Changing a minibinder against a SnoaL-like protein

The target is a SnoaL-like domain-containing protein from Lachnellula, possibly a single domain of it.

Target sequence: MAFTLTREHVLSIFKDTANGNWDTFIEAIDPNVHWWISSDVKDPLCKSGIYNLQQWEDSVNADLKSHLKDGYLEMKLDSLDVIGLKAIAECSGFAVQNDGDPYQNRFAWFLVFSAETGKIVGIREYLHSALVKEMFSKK

Starting binder sequence: SLSPEEQAEVDRLSWIADFKAKLATAQQQLADNPGGELPDSEVKNLQKQVSVNEELIKAYEAM

In silico complex, binder last:
Amino acid sequence: MAFTLTREHVLSIFKDTANGNWDTFIEAIDPNVHWWISSDVKDPLCKSGIYNLQQWEDSVNADLKSHLKDGYLEMKLDSLDVIGLKAIAECSGFAVQNDGDPYQNRFAWFLVFSAETGKIVGIREYLHSALVKEMFSKK
Amino acid sequence: SLSPEEQAEVDRLSWIADFKAKLATAQQQLADNPGGELPDSEVKNLQKQVSVNEELIKAYEAM
Repeated sequence: MAFTLTREHVLSIFKDTANGNWDTFIEAIDPNVHWWISSDVKDPLCKSGIYNLQQWEDSVNADLKSHLKDGYLEMKLDSLDVIGLKAIAECSGFAVQNDGDPYQNRFAWFLVFSAETGKIVGIREYLHSALVKEMFSKK
Repeated sequence: SLSPEEQAEVDRLSWIADFKAKLATAQQQLADNPGGELPDSEVKNLQKQVSVNEELIKAYEAM
């Protein structure tokens, strides 16, 4: 047993996202992560379902960044619960869309960590999908 | 307890305060970088923080 998950570890992963720097968060993710984004029903304007890290970067993240000024998103950690190798994080995201309108969303992140590597191997991400559809429908 | 409308106003003002604090901090860090010693990637991130938080302040104040 090599890895014990702590609140401090999760806080360190989210530390720089409040300033729009996602490097530490992305580095914490296992490339073979099971990343589920709500919901199980497909929508052409709001990608959902299961992704590994590269799939997420090439599709979900690329689409999002293309609609945001400078590809920039701040994410503030609002609350955190840690239970064994699982963490539940509530976050508030803020960005500016390409047309100058704000983009704001609230997120629930259910994270599962590997006892072997300490990397994130499971993510269930819930958000307000209608706000994403509204933003993506503008073009 | 606050009405939904009153809570929305409290939240809006709280977010504006956060954006202003981030803007001020990023501006100070750029000003404290005489001679350009910070890495280019960090300077670019600070410039984005300034630009985006200025726009967020404008947008949320106009609501």

All structures and binding changes below are computed predictions, not observations.

The first design changes binder Ser51 to Ala and Tyr60 to Glu, both in the second helix. Ser51 hydrogen-bonds to target Lys69, while Tyr60 lies against target Phe94 and Pro102 and hydrogen-bonds to Gln104. The pair is predicted to be very harmful, and no reliable complex emerges. Losing a hydroxyl or replacing a ring with a charge could each be responsible. The starting design remains the parent.

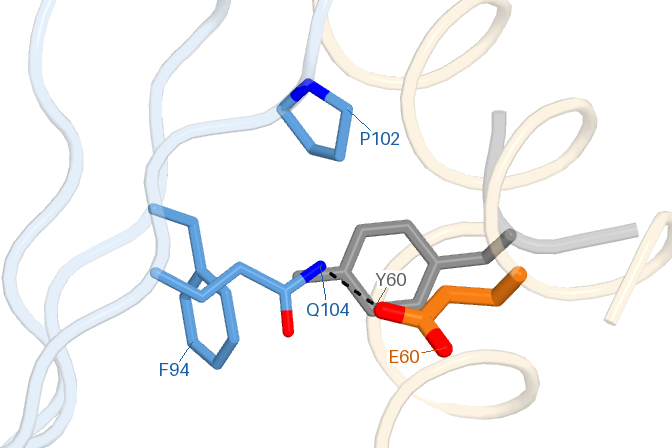
Tyr60 to Glu near target Phe94, Pro102 and Gln104, with the old side chain gray, the new one orange and target residues blue. Only one of the repeated predictions is pictured each time, with dashes for its possible hydrogen bonds; the text goes by what most predictions agree on, which may be fewer bonds.

Next, Val52, which rests on target Tyr72, changes to Phe. The calculation disfavors this. The ring reaches target Tyr72, Glu74, Phe94, Ala95 and Val96, but binder Gln49 loses its hold on target Asn19, and Lys22 no longer packs against target Glu74. The extra bulk probably displaces neighboring contacts.

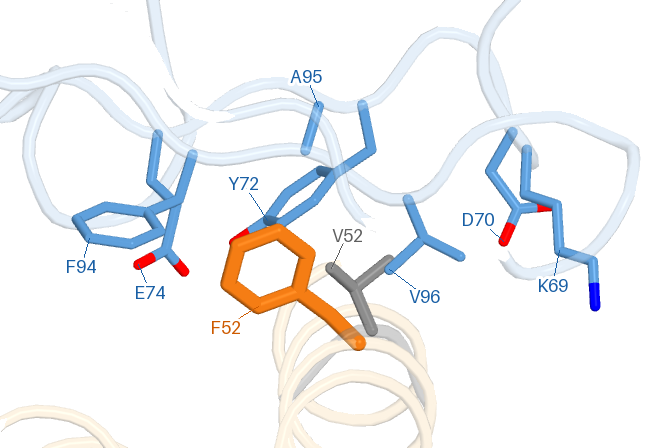
Val52 to Phe among target Tyr72, Glu74, Phe94 and Val96.

Phe19 to Tyr, in the first helix, comes with Leu56 to Met in the second. The old residues touch target Phe94 and Val96, respectively. Together the changes are predicted to be harmful. Tyr19 leaves Phe94 to hydrogen-bond with target Glu74, Met56 spreads over target Tyr72, Ala95 and Val96, and binder Lys22 ends up near target Lys76. Lost ring packing and like-charge repulsion may both contribute.

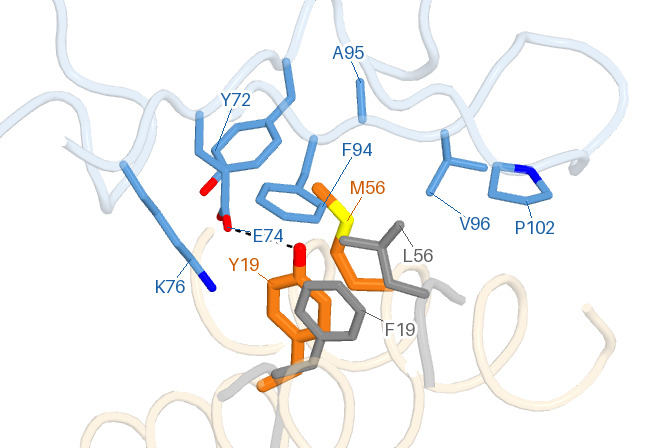
Leu56 to Met and Phe19 to Tyr near target Tyr72, Glu74, Phe94 and Val96.

Another design pairs Phe19 to Tyr with Ser51 to Thr, altering the partners of target Phe94 and Lys69. It is strongly disfavored by the calculation, which finds no convincing placement for the binder. Thr keeps a hydroxyl, but its branching suits a helix less well and may add to any cost of Tyr19.

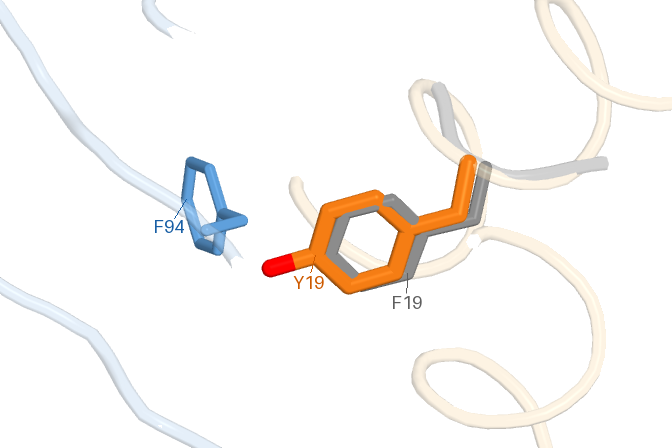
Phe19 to Tyr beside target Phe94, with the variant laid onto the parent's pose.

Trp15 to Met is combined with Ser51 to Tyr. Trp15, in the first helix, covers target Phe94 and Gln104, and Ser51 bonds to target Lys69. The predicted effect is very harmful, again without a dependable pose. Met offers less flat surface and Tyr needs much more room, but their effects cannot be separated.

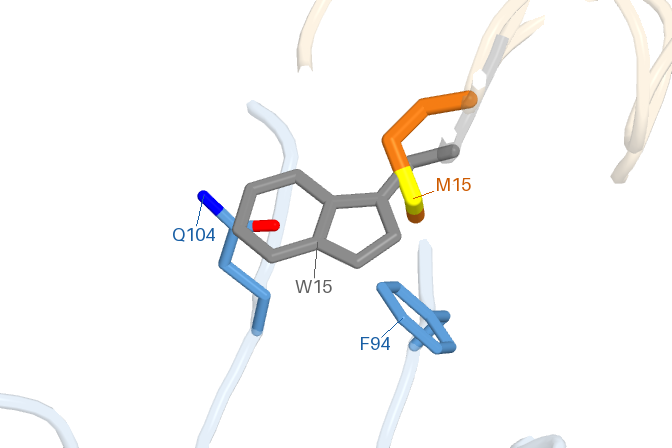
Trp15 to Met near target Phe94 and Gln104.

Ala59, late in the second helix and touching target Pro102, changes to Leu. This is predicted to be helpful. Leu59 contacts both Pro102 and target Val96, although binder Glu55 loses its salt bridge to target Lys69. A longer side chain likely fills space that Ala leaves open. This design becomes the parent.

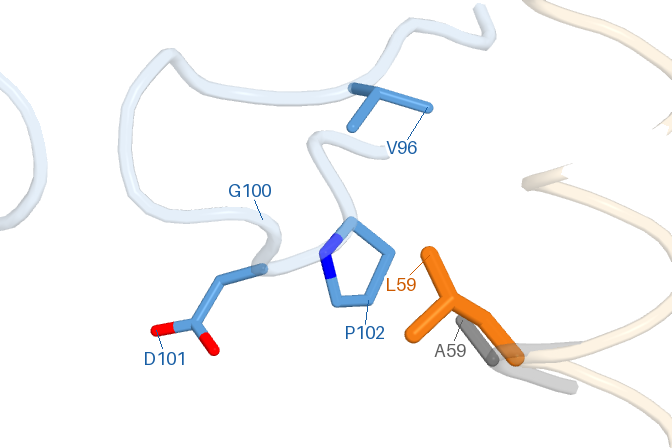
Ala59 to Leu near target Val96, Gly100, Asp101 and Pro102.

From there, Leu59 to Asn replaces the residue lying on target Val96 and Pro102. The change is predicted to be harmless, with no clear gain. Asn keeps Pro102 and hydrogen-bonds to the backbone of target Gly100, which may make up for leaving Val96. The parent keeps Leu.

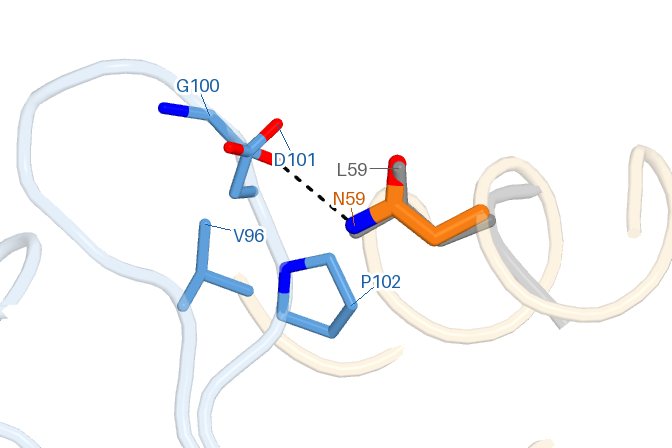
Leu59 to Asn near target Val96, Gly100 and Pro102.

Trp15 to Gln alters the contact with target Phe94 and Gln104. The calculation disfavors it. Gln15 still touches Phe94 and hydrogen-bonds to target Lys76, but binder Tyr60 stops packing against Phe94 and Gln104. The broad indole may both cover this patch and support the neighboring ring.

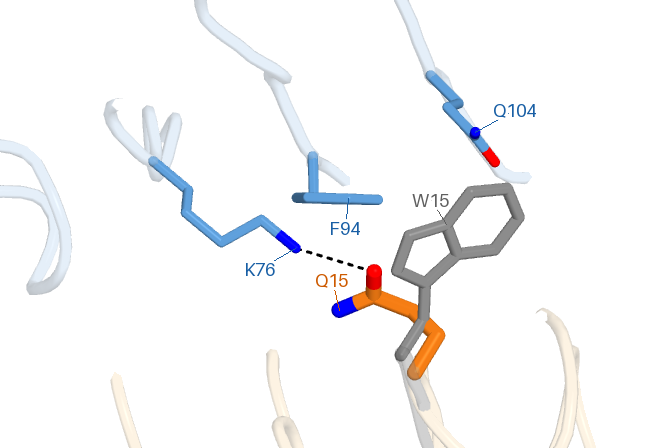
Trp15 to Gln near target Lys76, Phe94 and Gln104.

Phe19, also resting on target Phe94, changes to Gln. A harmful effect is predicted. Like Tyr at this position, Gln abandons Phe94 for a hydrogen bond to target Glu74, and binder Lys22 again loses its packing there. That bond seems a poor exchange for nonpolar contact.

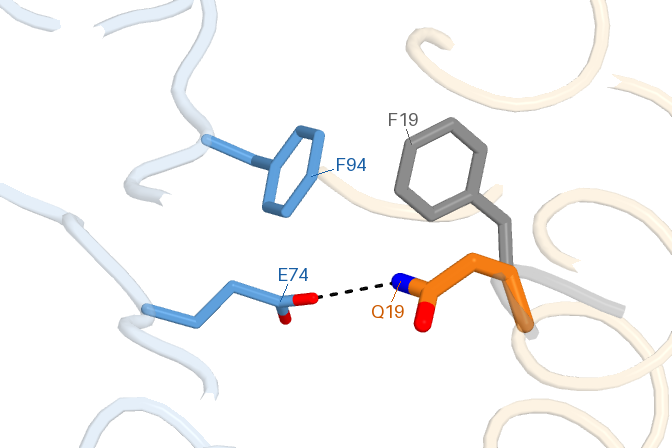
Phe19 to Gln near target Glu74 and Phe94.

The next design changes Thr25 to Glu and Glu55 to Val. Thr25, in the first helix, has no lasting target contact, while Glu55, in the second, leans on target Val96. The calculation favors the pair. Glu25 only grazes target Asn19, and Val55 stays on Val96. Binder Val52 gains target Lys69, Gln49 shifts its hydrogen bond from the backbone of Asn19 to the side chain, and Leu59 leaves Val96. Nonpolar Val may suit this spot better than a Glu without its salt bridge, though neither change is tested alone. Both enter the parent.

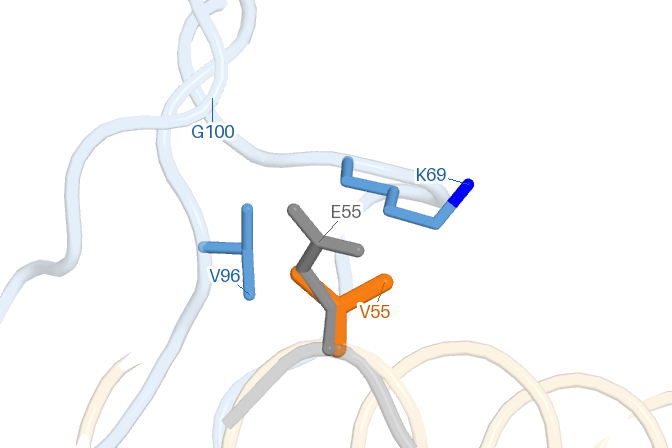
Glu55 to Val near target Lys69, Val96 and Gly100.

Val52, now against target Lys69 and Tyr72, changes to Ile. This is predicted to be harmful. Ile also reaches target Val96, but binder Ser51 loses its bond to Lys69 and Tyr60 comes off target Pro102. Even one extra carbon seems enough to disturb how the helix sits.

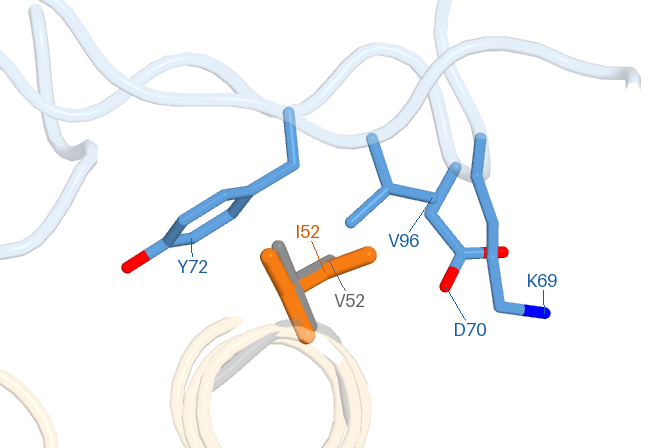
Val52 to Ile near target Lys69, Tyr72 and Val96.

Leu59 to Trp changes the residue on target Pro102. The calculation strongly disfavors the design. Trp still touches only Pro102, while binder Val52 loses target Lys69. The indole may be too large here, though these modest contact shifts do not explain so large a penalty.

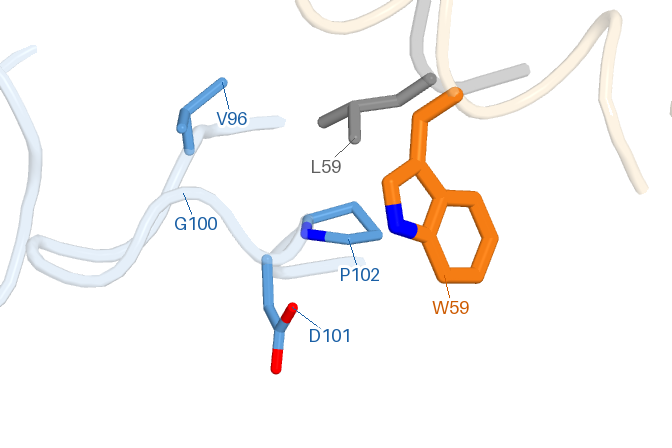
Leu59 to Trp near target Val96, Gly100 and Pro102.

Asp32 to Asn accompanies Val52 to Ile. Asp32, in the first helix, has no persistent target contact, and Val52 meets target Lys69 and Tyr72. The combination is predicted to be harmful. Asn32 gains no partner, while Ile52 again adds target Val96 as binder Ser51 loses its bond to Lys69. The repetition points to Ile52 as the likely cause.

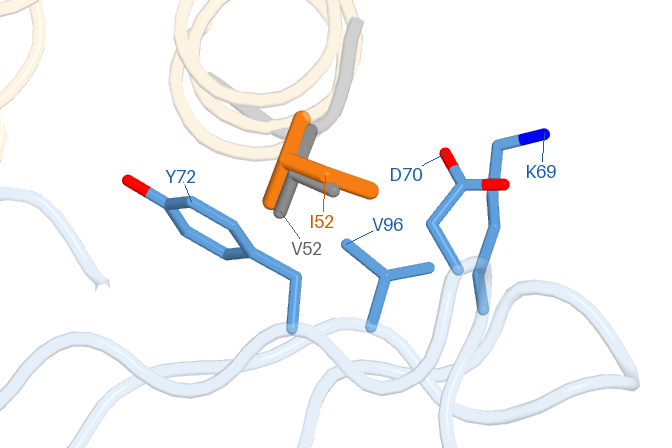
Val52 to Ile beside target Lys69, Asp70, Tyr72 and Val96.

Two loop residues change together, Pro34 to Gln and Met63 to Lys. Pro34 has no regular target partner, and Met63 just brushes target Pro102. The calculation is essentially neutral on this design. Neither new residue holds a contact, which probably explains the tolerance, and the parent stays as it is.

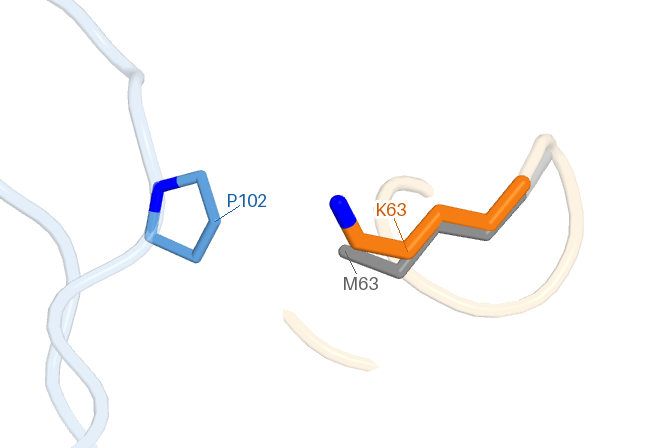
Met63 to Lys near target Pro102.

Phe19 to Ser and Leu56 to His replace the side chains on target Phe94 and Val96. The pair is predicted to be very harmful, leaving no trustworthy pose. Making both residues polar plausibly strips the interface of its hydrophobic center, though the share of each is unknown.

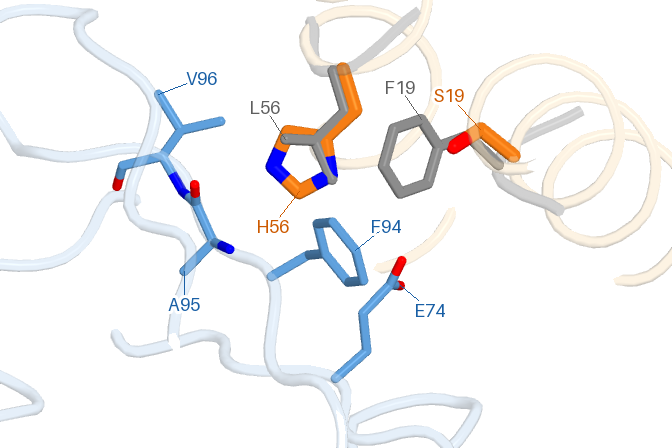
Leu56 to His and Phe19 to Ser near target Glu74, Phe94 and Val96, with the variant laid onto the parent's pose.

Tyr60 changes to Ile. The Tyr lies across target Phe94, Pro102 and Gln104 and hydrogen-bonds to Gln104. This change is heavily disfavored by the calculation. Ile makes only glancing contact with Gln104, suggesting that hydrophobicity cannot replace the reach and hydroxyl of Tyr.

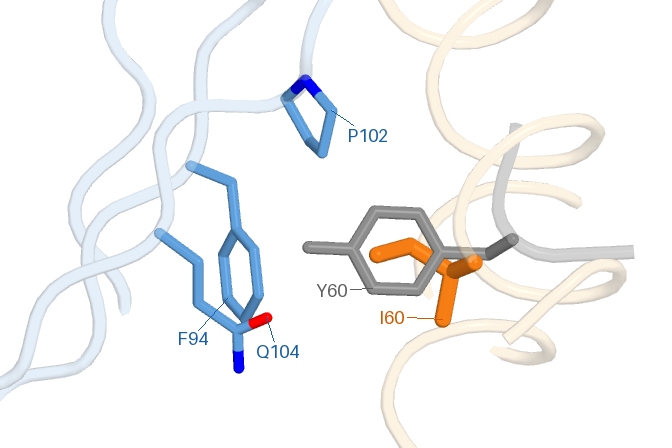
Tyr60 to Ile near target Phe94, Pro102 and Gln104.

The best design carries Thr25 to Glu, Glu55 to Val and Ala59 to Leu. It is strongly favored over the start, and its modelled interface is confident.

Final binder sequence: SLSPEEQAEVDRLSWIADFKAKLAEAQQQLADNPGGELPDSEVKNLQKQVSVNEVLIKLYEAM

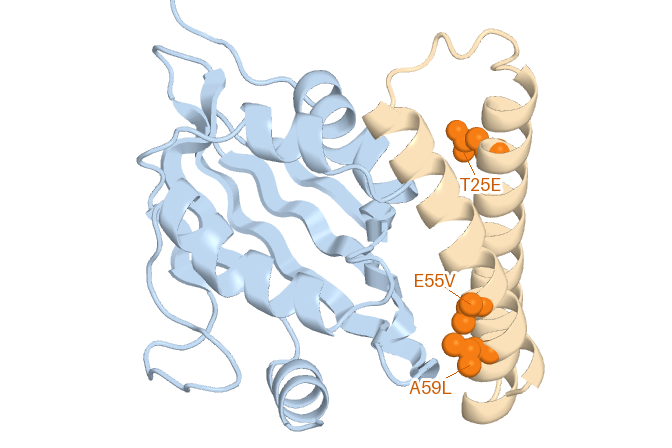
The final complex, with the target pale blue, the binder pale orange and side chains that differ from the start as orange spheres.

For this target, the predictions favor aromatic binder residues around target Phe94: Trp15, Phe19 and Tyr60, the last also reaching target Pro102 and Gln104. Target Val96 is covered by nonpolar Leu56 and Val55, although the evidence for each comes from paired changes. Against target Pro102, position 59 does best with a medium side chain, Leu or Asn, while position 52, against target Lys69 and Tyr72, does better with Val than with Ile or Phe.

The favored design also keeps polar links from binder Lys22 and Asn53 to target Glu74, Gln49 to target Asn19, and Ser51 to target Lys69. Of these only Ser51 is varied, never alone and always in strongly disfavored designs. The predictions argue against trading the aromatic contacts for hydrogen bonds, enlarging position 52 or placing Trp at 59, since an added contact often comes with the loss of others nearby.